# A Nanobody Against a YgiT-Type Zinc Finger Protein

Let's begin with a nanobody of 115 residues, which the modelling cannot place with confidence anywhere on its target, a YgiT-type zinc finger protein from Moorella.

Here is the starting design: QVQLVESGGALVQPGGSLRLSCAASGFPVGVVSMRWYRQAPGKEREWVAGMDRYLGSTSYEDSVKGRFTISRDDARNTVYLQMNSLKPEDTAVYYCNVAQSSKYWGQGTQVTVSS

And here is the target: MGGSQVKRYCYWCDKDVDYRTVEKVATVEIRGVRVAYPAKIALCCECGKEIYVPGFDDANIENAQRAYREKVEKGYA

In silico complex, binder last:
């Protein structure tokens, strides 16, 4: 195996799989304020469903919370 | 700091309905993919329903399609599983989880469907 990417468990396939990363603008509501943020998503190469990759959720949470702070603190003067 | 608490399980008759809740603290539920699982006595834990974080797409295991509905309430930071037309084979402990984490399963909530 010549790649550098570590396989990750896909609960749907019940095995470790290769995954691809998709980056999309996503939306979420935080404290009644809808914000858009850059989301990093891992998709199972076997079944196409979203899987867990360490660090992705933490980054997405941080980006969503930053977008919220910026919208309420700077963009609404 | 991250915590998930399942509730709403009960004893019901076949054909009945229940709504399960998964209350989250420490993060907004809408930023992660949330999933429901169940485990019946003597069986392996199986996936039941899932919600994609940003498109709101939902998916269901074949045996529950049309009967179960996953939903999210961002104001309460809670994910729900509405279970209708319950059957004895739906009897299980139900769990919610974030992104298929295998290490932080809670106690779950018991659903029993018995005539």
């Amino acid at each position: 195996m010549g790649g550098s990417q570590v396989k990750r468990y896909c609960y749907w396939c019940d095995k470790d799989v290769d995954y691809r990363t998709v980056e999309k603008v996503a939306t979420v509501e935080i404290r009644g304020v809808r914000v858009a943020y850059p989301a990093k998503i891992a998709l199972c190469c076997e079944c196409g469903k979203e899987i867990y990759v360490p660090g992705f959720d933490d980054a997405n949470i941080e980006n969503a919370q930053r977008a919220y702070r910026e919208k309420v603190e700077k963009g609404y003067a | 700091q991250v915590q998930l608490v399942e509730s709403g399980g009960a004893l019901v008759q076949p054909g009945g309905s229940l709504r399960l809740s998964c209350a989250a603290s420490g993060f907004p539920v809408g930023v992660v993919s949330m999933r429901w699982y169940r485990q019946a006595p003597g069986k392996e834990r199986e996936w039941v329903a899932g919600m994609d974080r940003y498109l709101g797409s939902t998916s269901y295991e074949d045996s529950v399609k049309g009967r179960f509905t996953i939903s999210r309430d961002d104001a309460r930071n809670t994910v729900y599983l509405q279970m209708n037309s319950l059957k004895p084979e739906d009897t299980a402990v139900y769990y919610c989880n974030v992104a298929q984490s295998s290490k932080y399963w809670g106690q779950g909530t018991q659903v029993t469907v018995s005539s």

Every structure and binding outcome I describe is computed, not measured. Numbering runs sequentially along each chain, not by an antibody scheme. All mutations are in the binder, and each variant is compared with the running best, initially the starting design.

## The binder's CDR loops

In the presence of p.Phe27Leu/p.Pro28Met/p.Ser59Phe, predicted binding is diminished. CDR1 gives up an aromatic ring and a rigid proline, while CDR2 gains a ring. Neither design has a reliable placement, so I have no contacts to explain the drop.

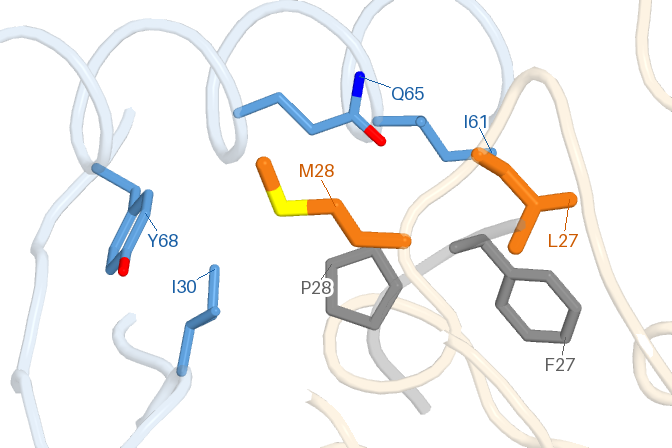
Here are p.Phe27Leu/p.Pro28Met, old side chains in gray and new in orange, with target Ile30, Ile61, Gln65 and Tyr68 in blue. These views use one predicted model apiece and draw its polar contacts as dashes; the text counts only contacts that most of the models share.

The modelled affinity conferred by p.Gly30Trp/p.Tyr54Ile/p.Leu55Glu trails that of the running best. We add bulk to CDR1 and a negative charge to CDR2, and the binder still has no settled position.

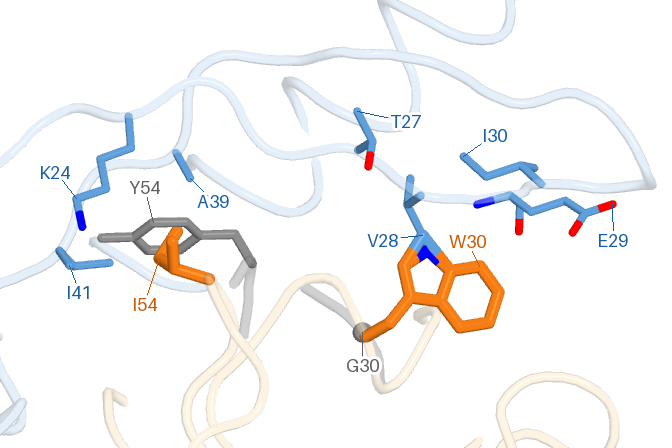
We see p.Gly30Trp/p.Tyr54Ile with target Lys24, Val28, Ile30, Ala39 and Ile41.

Applied to the running best, p.Val32Met is predicted to be roughly binding-neutral. A longer, more flexible hydrophobic side chain in CDR1 leaves the placement uncertain, and we don't keep it.

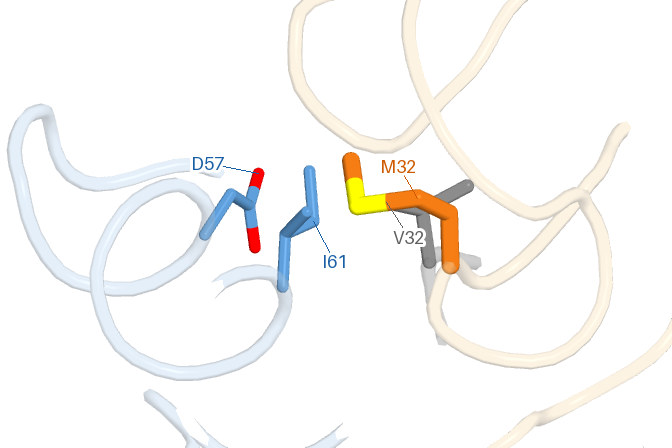
This is p.Val32Met beside target Asp57 and Ile61.

Taken as a set, p.Val32Leu/p.Arg53Tyr/p.Gln100Trp makes little difference to computed binding. Each CDR becomes more hydrophobic, yet no convincing interface forms.

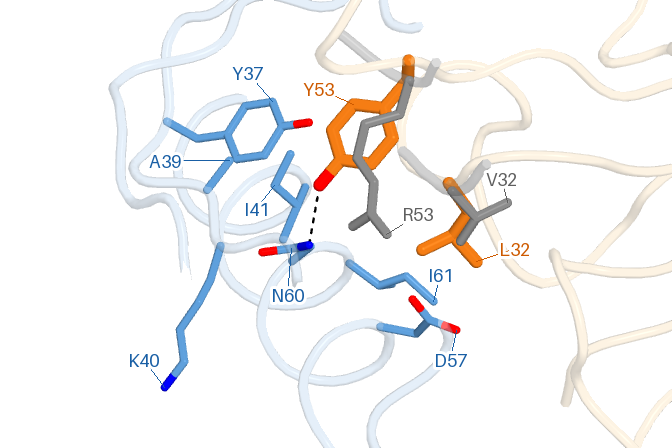
Here p.Val32Leu/p.Arg53Tyr appears with target Tyr37, Ile41, Asp57 and Ile61.

With p.Gly30Tyr/p.Val32Phe/p.Ser57Pro present, binding is expected to weaken. Aromatic rings enter CDR1 and a proline constrains CDR2, but without a trustworthy complex we can't say which matters.

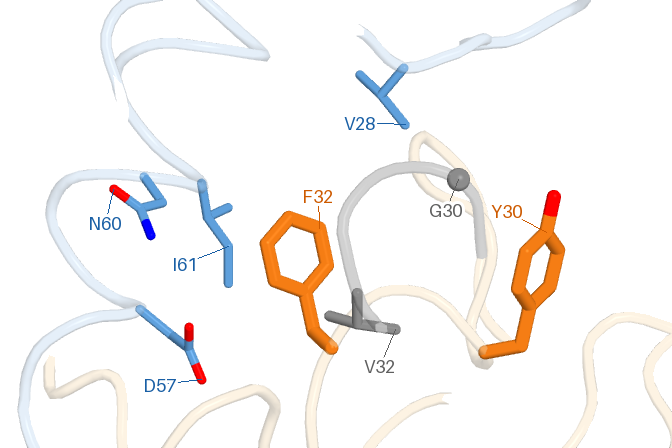
Target Val28, Asp57, Asn60 and Ile61 are drawn around p.Gly30Tyr/p.Val32Phe.

The predicted affinity with p.Ser33Ile/p.Tyr54Ser/p.Leu55Arg about equals that of the running best. This time CDR1 becomes greasier and CDR2 more polar. The docking remains unresolved, and we stay with the starting design.

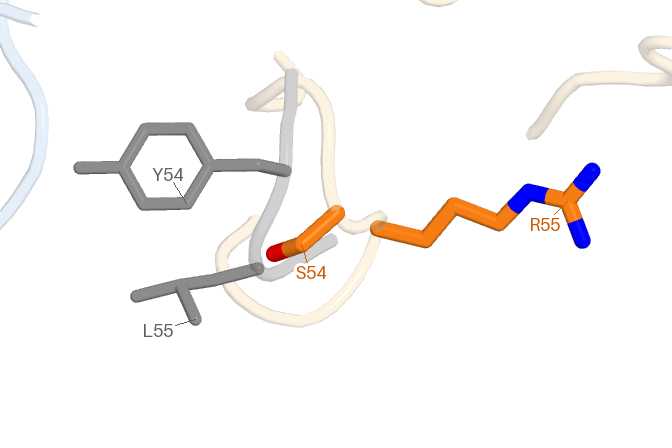
For p.Tyr54Ser/p.Leu55Arg, the old binder is laid onto the new pose, with no target residue near enough to draw.

Introduced into the running best, p.Arg53Ser/p.Tyr54Leu/p.Gln100Leu favors binding in the model, and we now have an interface to look at. In CDR2, Ser53 hydrogen-bonds to Glu50, on a target loop. Binder Leu54 bonds to the same glutamate through its backbone and rests against Ile41, on a target strand. In CDR3, Leu100 lies against target Tyr11.

The chemistry is reasonable: a small hydroxyl group meets an acidic residue, and leucines cover nonpolar surface. No single mutation can claim the gain, and all three go forward in the new running best.

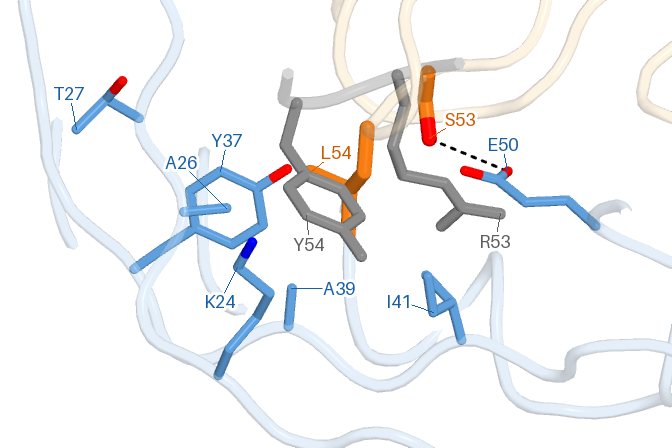
We see p.Arg53Ser/p.Tyr54Leu with target Ala26, Tyr37, Ile41 and Glu50.

## Around the target's Val28 and Glu50

Taken on its own, p.Gly30Ser strongly disfavors predicted binding. Binder Gly30, in CDR1, only grazes Val28 on a target strand, yet with serine there the complex loses its defined arrangement. So light a contact doesn't explain so large a drop. The running best keeps its glycine.

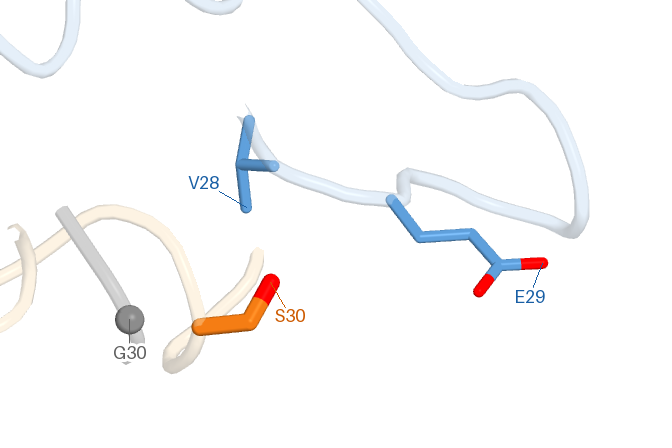
This is p.Gly30Ser beside target Val28 and Glu29.

In the presence of p.Arg35His/p.Asp52Glu/p.Leu55Gly, modelled binding is enhanced. Beforehand, binder Arg35 hydrogen-bonds to the backbone of target Glu50. Its replacement, histidine, sits against target Trp12, and binder Glu52 now bonds to that backbone. Like the aspartate before it, Glu52 presses against Glu50 despite their shared negative charge; its extra methylene may supply the reach for the new bond.

Meanwhile, replacing binder Leu55 with glycine gives up that position's packing and backbone bond with Glu50. Binder Leu54 also loses its bond there, but gains contact with target Ala26. I infer that the rearrangement as a whole outweighs these losses. All three mutations are carried forward.

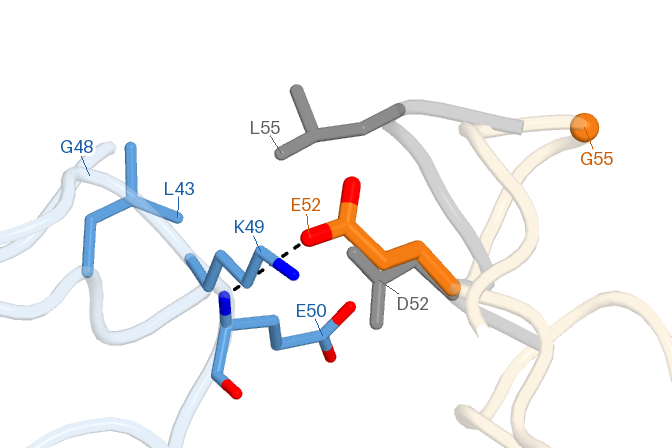
Here p.Asp52Glu/p.Leu55Gly appears with target Leu43, Gly48, Lys49 and Glu50.

The computed affinity conferred by p.Ser53Arg trails that of the running best. Binder Ser53 hydrogen-bonds to target Glu50 through both backbone and side chain. Arginine instead forms salt bridges with target Glu50 and Asp57 and leans on target Ile41. That sounds attractive, but the serine's bonds go, as does the bond from binder Glu52 to the target backbone. Perhaps a close hydrogen-bond network is worth more here than ion pairs made by a long, flexible side chain. Serine stays.

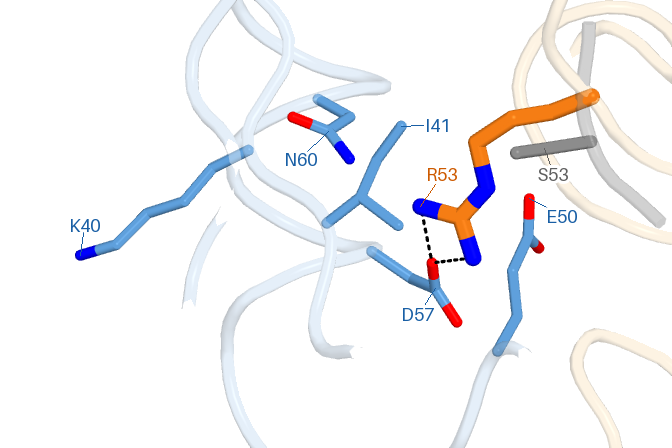
Target Lys40, Ile41, Glu50, Asp57 and Asn60 are drawn around p.Ser53Arg.

## The target's strands and helical surface

Applied to the running best, p.Gly30Asp/p.Val31Pro/p.Ala99Met is predicted to disfavor binding heavily. Look at binder Val31: it nestles between Val28 and Tyr37 on the target's strands and Asn60 and Ile61 on its helical surface. Binder Gly30 brushes target Val28, and Ala99 in CDR3 meets target Asp57. The variant has no dependable placement. Proline might distort CDR1, though the new charge or the longer methionine could also be responsible.

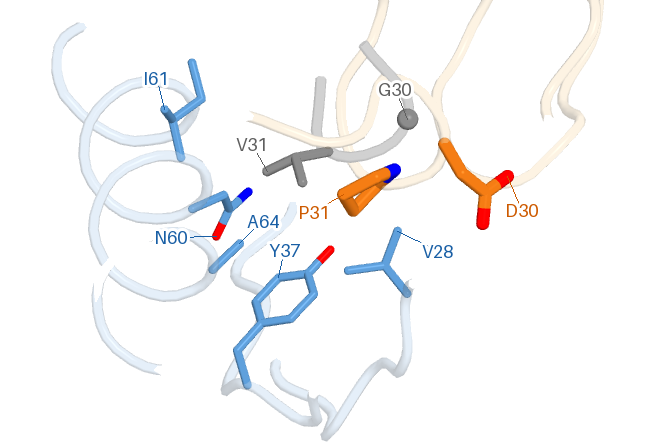
We see p.Gly30Asp/p.Val31Pro with target Val28, Tyr37, Asn60, Ile61 and Ala64.

Taken together, p.Gly30Leu/p.Val31Tyr/p.Leu100Ile sharply lowers expected binding, and the binder's position becomes uncertain. By now binder Leu100 only skims target Trp12, much as Gly30 skims target Val28. My suspicion is that tyrosine is too large for the space Val31 fills, but nothing isolates that mutation.

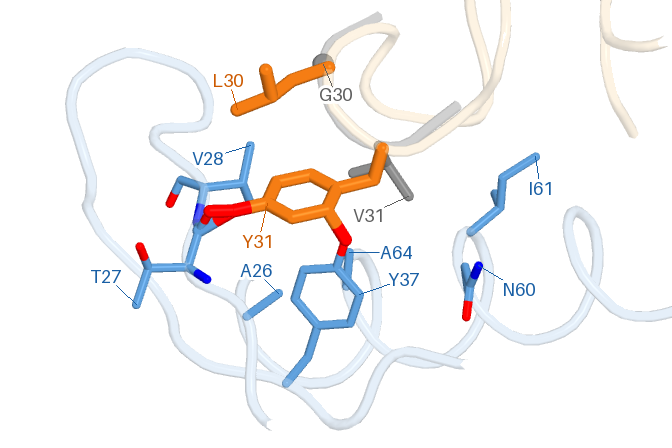
Here p.Gly30Leu/p.Val31Tyr appears with target Ala26, Val28, Tyr37 and Ile61.

With p.Pro28Leu/p.Val32Ser/p.His35Trp in place, predicted binding is greatly diminished. In the running best, Pro28 lies against target Ile30, Val32 against target Asp57 and Ile61, and His35 against target Trp12. Afterward, no reliable complex remains. Loosening the loop, removing nonpolar surface and enlarging a ring could each disturb the fit.

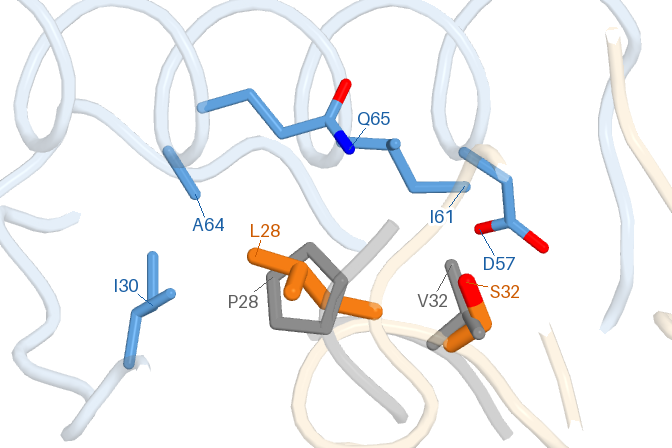
This is p.Pro28Leu/p.Val32Ser with target Ile30, Asp57, Ile61 and Gln65.

The modelled affinity conferred by p.Ser53Tyr/p.Leu54Tyr/p.Ser59Arg falls far below that of the running best. These CDR2 mutations replace the serine bonded to target Glu50, the leucine covering target Ala26, and a serine at the fringe of target Trp12 and Lys49. All the new side chains are larger, so crowding may be why the binder no longer settles.

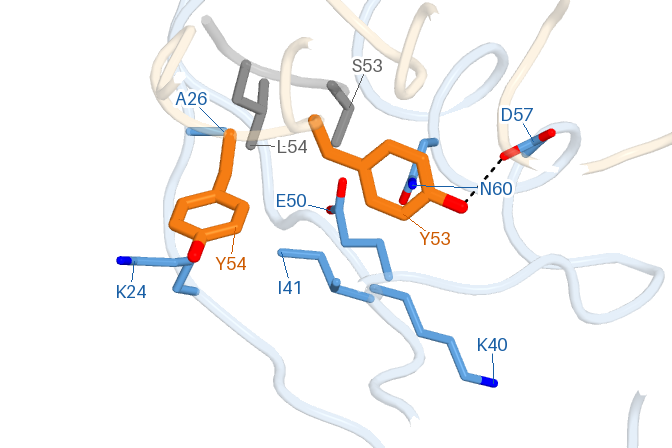
Target Lys24, Ala26, Ile41, Glu50 and Asp57 are drawn around p.Ser53Tyr/p.Leu54Tyr.

Added to the running best, p.Pro28Arg/p.Val31Thr/p.Leu54Phe strongly disfavors computed binding. The original residues make largely nonpolar contacts: Pro28 with target Ile30, Val31 with the patch around target Tyr37, and Leu54 with target Ala26. The variant cannot be placed with confidence. Threonine is about valine's size, so any cost there probably comes from its hydroxyl, but we can't separate that from the added charge and ring.

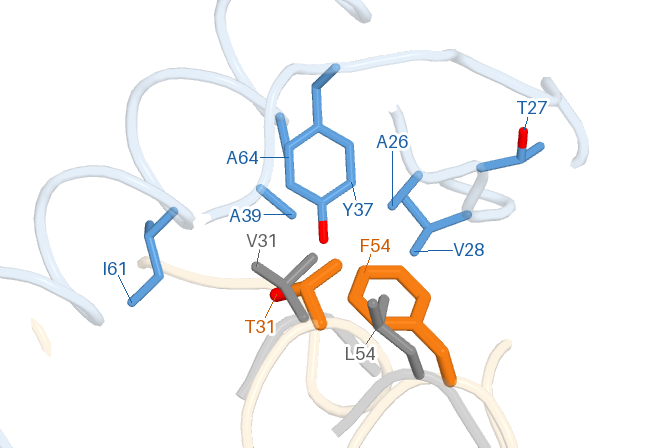
The variant with p.Val31Thr/p.Leu54Phe is laid onto the earlier design's pose, near target Ala26, Val28, Tyr37 and Ile61.

As a group, p.Phe27Lys/p.Val31Tyr/p.Ser53Arg is expected to weaken binding severely. Binder Phe27 normally covers target Ile61, a hydrophobic partner that offers nothing to lysine's charge. We also replace the well-packed Val31 and the hydrogen-bonded Ser53. Disturbing CDR1 and CDR2 at once plausibly explains why no clear interface survives, and the running best is unchanged.

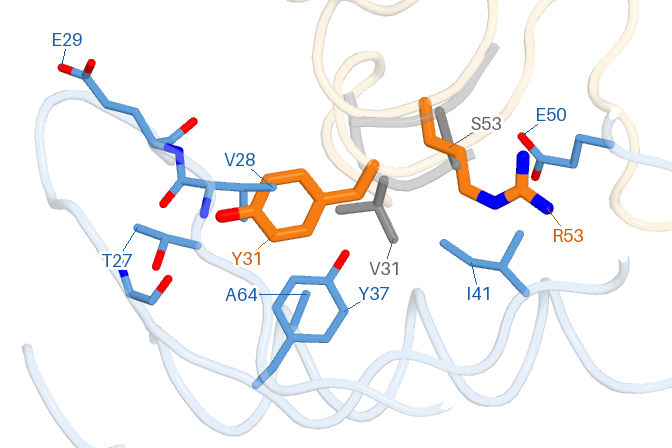
The variant with p.Val31Tyr/p.Ser53Arg is laid onto the earlier design's pose, near target Val28, Tyr37, Ile41 and Glu50.

## The Glu50 loop and the Val28 strand

In the presence of p.Glu52Ile, predicted binding drops steeply. You might expect that removing a negative charge beside target Glu50 would help. But isoleucine's branched, nonpolar side chain cannot make the glutamate's hydrogen bond to the target backbone, and the docking becomes unreliable. This spot seems to need polarity or shape more than relief from repulsion.

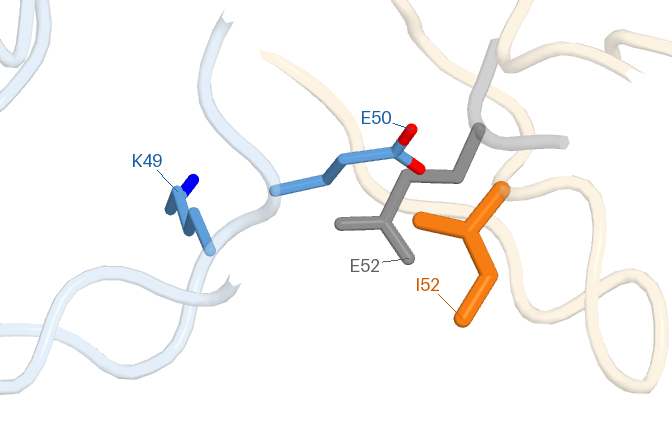
This is p.Glu52Ile beside target Lys49 and Glu50.

The computed affinity conferred by p.Ser33His/p.Glu52Gln/p.Ala99His trails that of the running best, although the binder stays docked. Its Gln52 still touches target Glu50, free of the repulsion but without the backbone bond. Binder His33 presses on Glu50, which serine hardly reaches, and His99 meets target Tyr52, whereas alanine meets target Asp57.

Elsewhere in CDR3, Leu100 gains contact with target Asp57 and Ile61, and the backbone of Ser101 bonds to target Asp58. These additions may not repay what is lost at binder positions 52 and 99, and we set the variant aside.

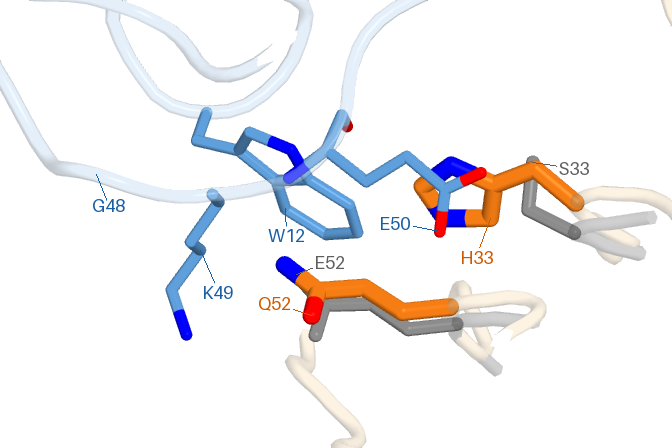
We see p.Ser33His/p.Glu52Gln with target Trp12, Gly48, Lys49 and Glu50.

Taken on its own, p.Gly30Ser now strongly favors predicted binding, and we keep it. Serine, like glycine, only grazes target Val28, so the contacts don't account for the gain. Recall that this very mutation is strongly unfavorable in the model before p.Arg35His/p.Asp52Glu/p.Leu55Gly is in place. Serine restricts the backbone more than glycine does, and perhaps the loop shape it prefers suits only the rearranged interface.

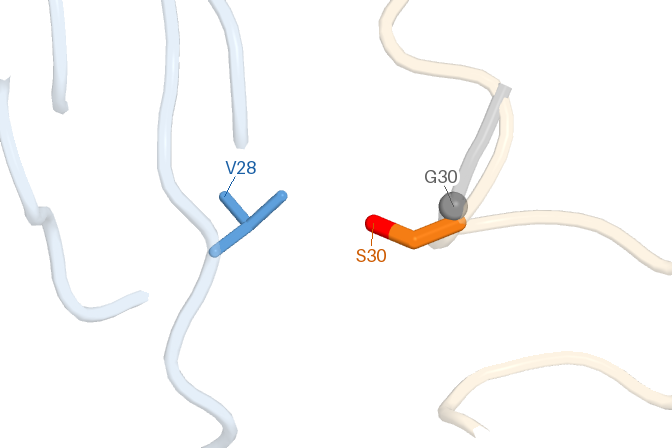
Here p.Gly30Ser appears beside target Val28.

## The interface as a whole

That variant is our best design overall, predicted to bind far better than the start. It carries p.Gly30Ser/p.Arg35His/p.Asp52Glu/p.Arg53Ser/p.Tyr54Leu/p.Leu55Gly/p.Gln100Leu, and its interface is modelled with moderate confidence.

Here is its sequence: QVQLVESGGALVQPGGSLRLSCAASGFPVSVVSMHWYRQAPGKEREWVAGMESLGGSTSYEDSVKGRFTISRDDARNTVYLQMNSLKPEDTAVYYCNVALSSKYWGQGTQVTVSS

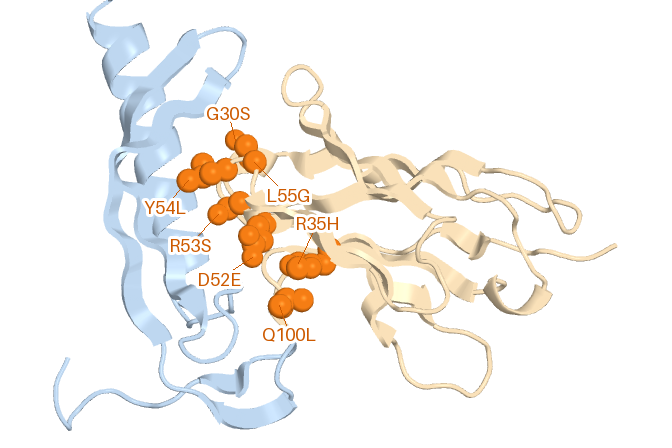
The whole final complex shows the target in pale blue, the binder in pale orange, and side chains that differ from the start as orange spheres.

So what does this target want? In CDR1, the predictions favor nonpolar side chains: Phe27, Pro28 and the compact Val31 and Val32 together cover target Val28, Ile30, Tyr37 and Ile61, while the backbone of binder Gly26 bonds to target Gln65. In CDR2, they favor hydrogen bonds to target Glu50 from glutamate at 52 and a small serine at 53, with Leu54 over target Ala26.

Around these, the binder's framework Trp47 lies against target Tyr11 and Trp12. In CDR3, the small Ala99 and Ser101 meet target Asp57 and Tyr52 respectively, and Tyr104 hydrogen-bonds to target Asp58.

The predictions argue against isoleucine at binder position 52 and arginine at 53, however appealing the charges look. With less certainty, because those mutations come in groups, they also discourage replacing Val31, putting charged or polar residues on CDR1's nonpolar contacts, or placing aromatic rings at 53 and 54. And they favor serine at binder position 30 only in the design that already has His35, Glu52 and Gly55, so judge a mutation together with the interface it joins.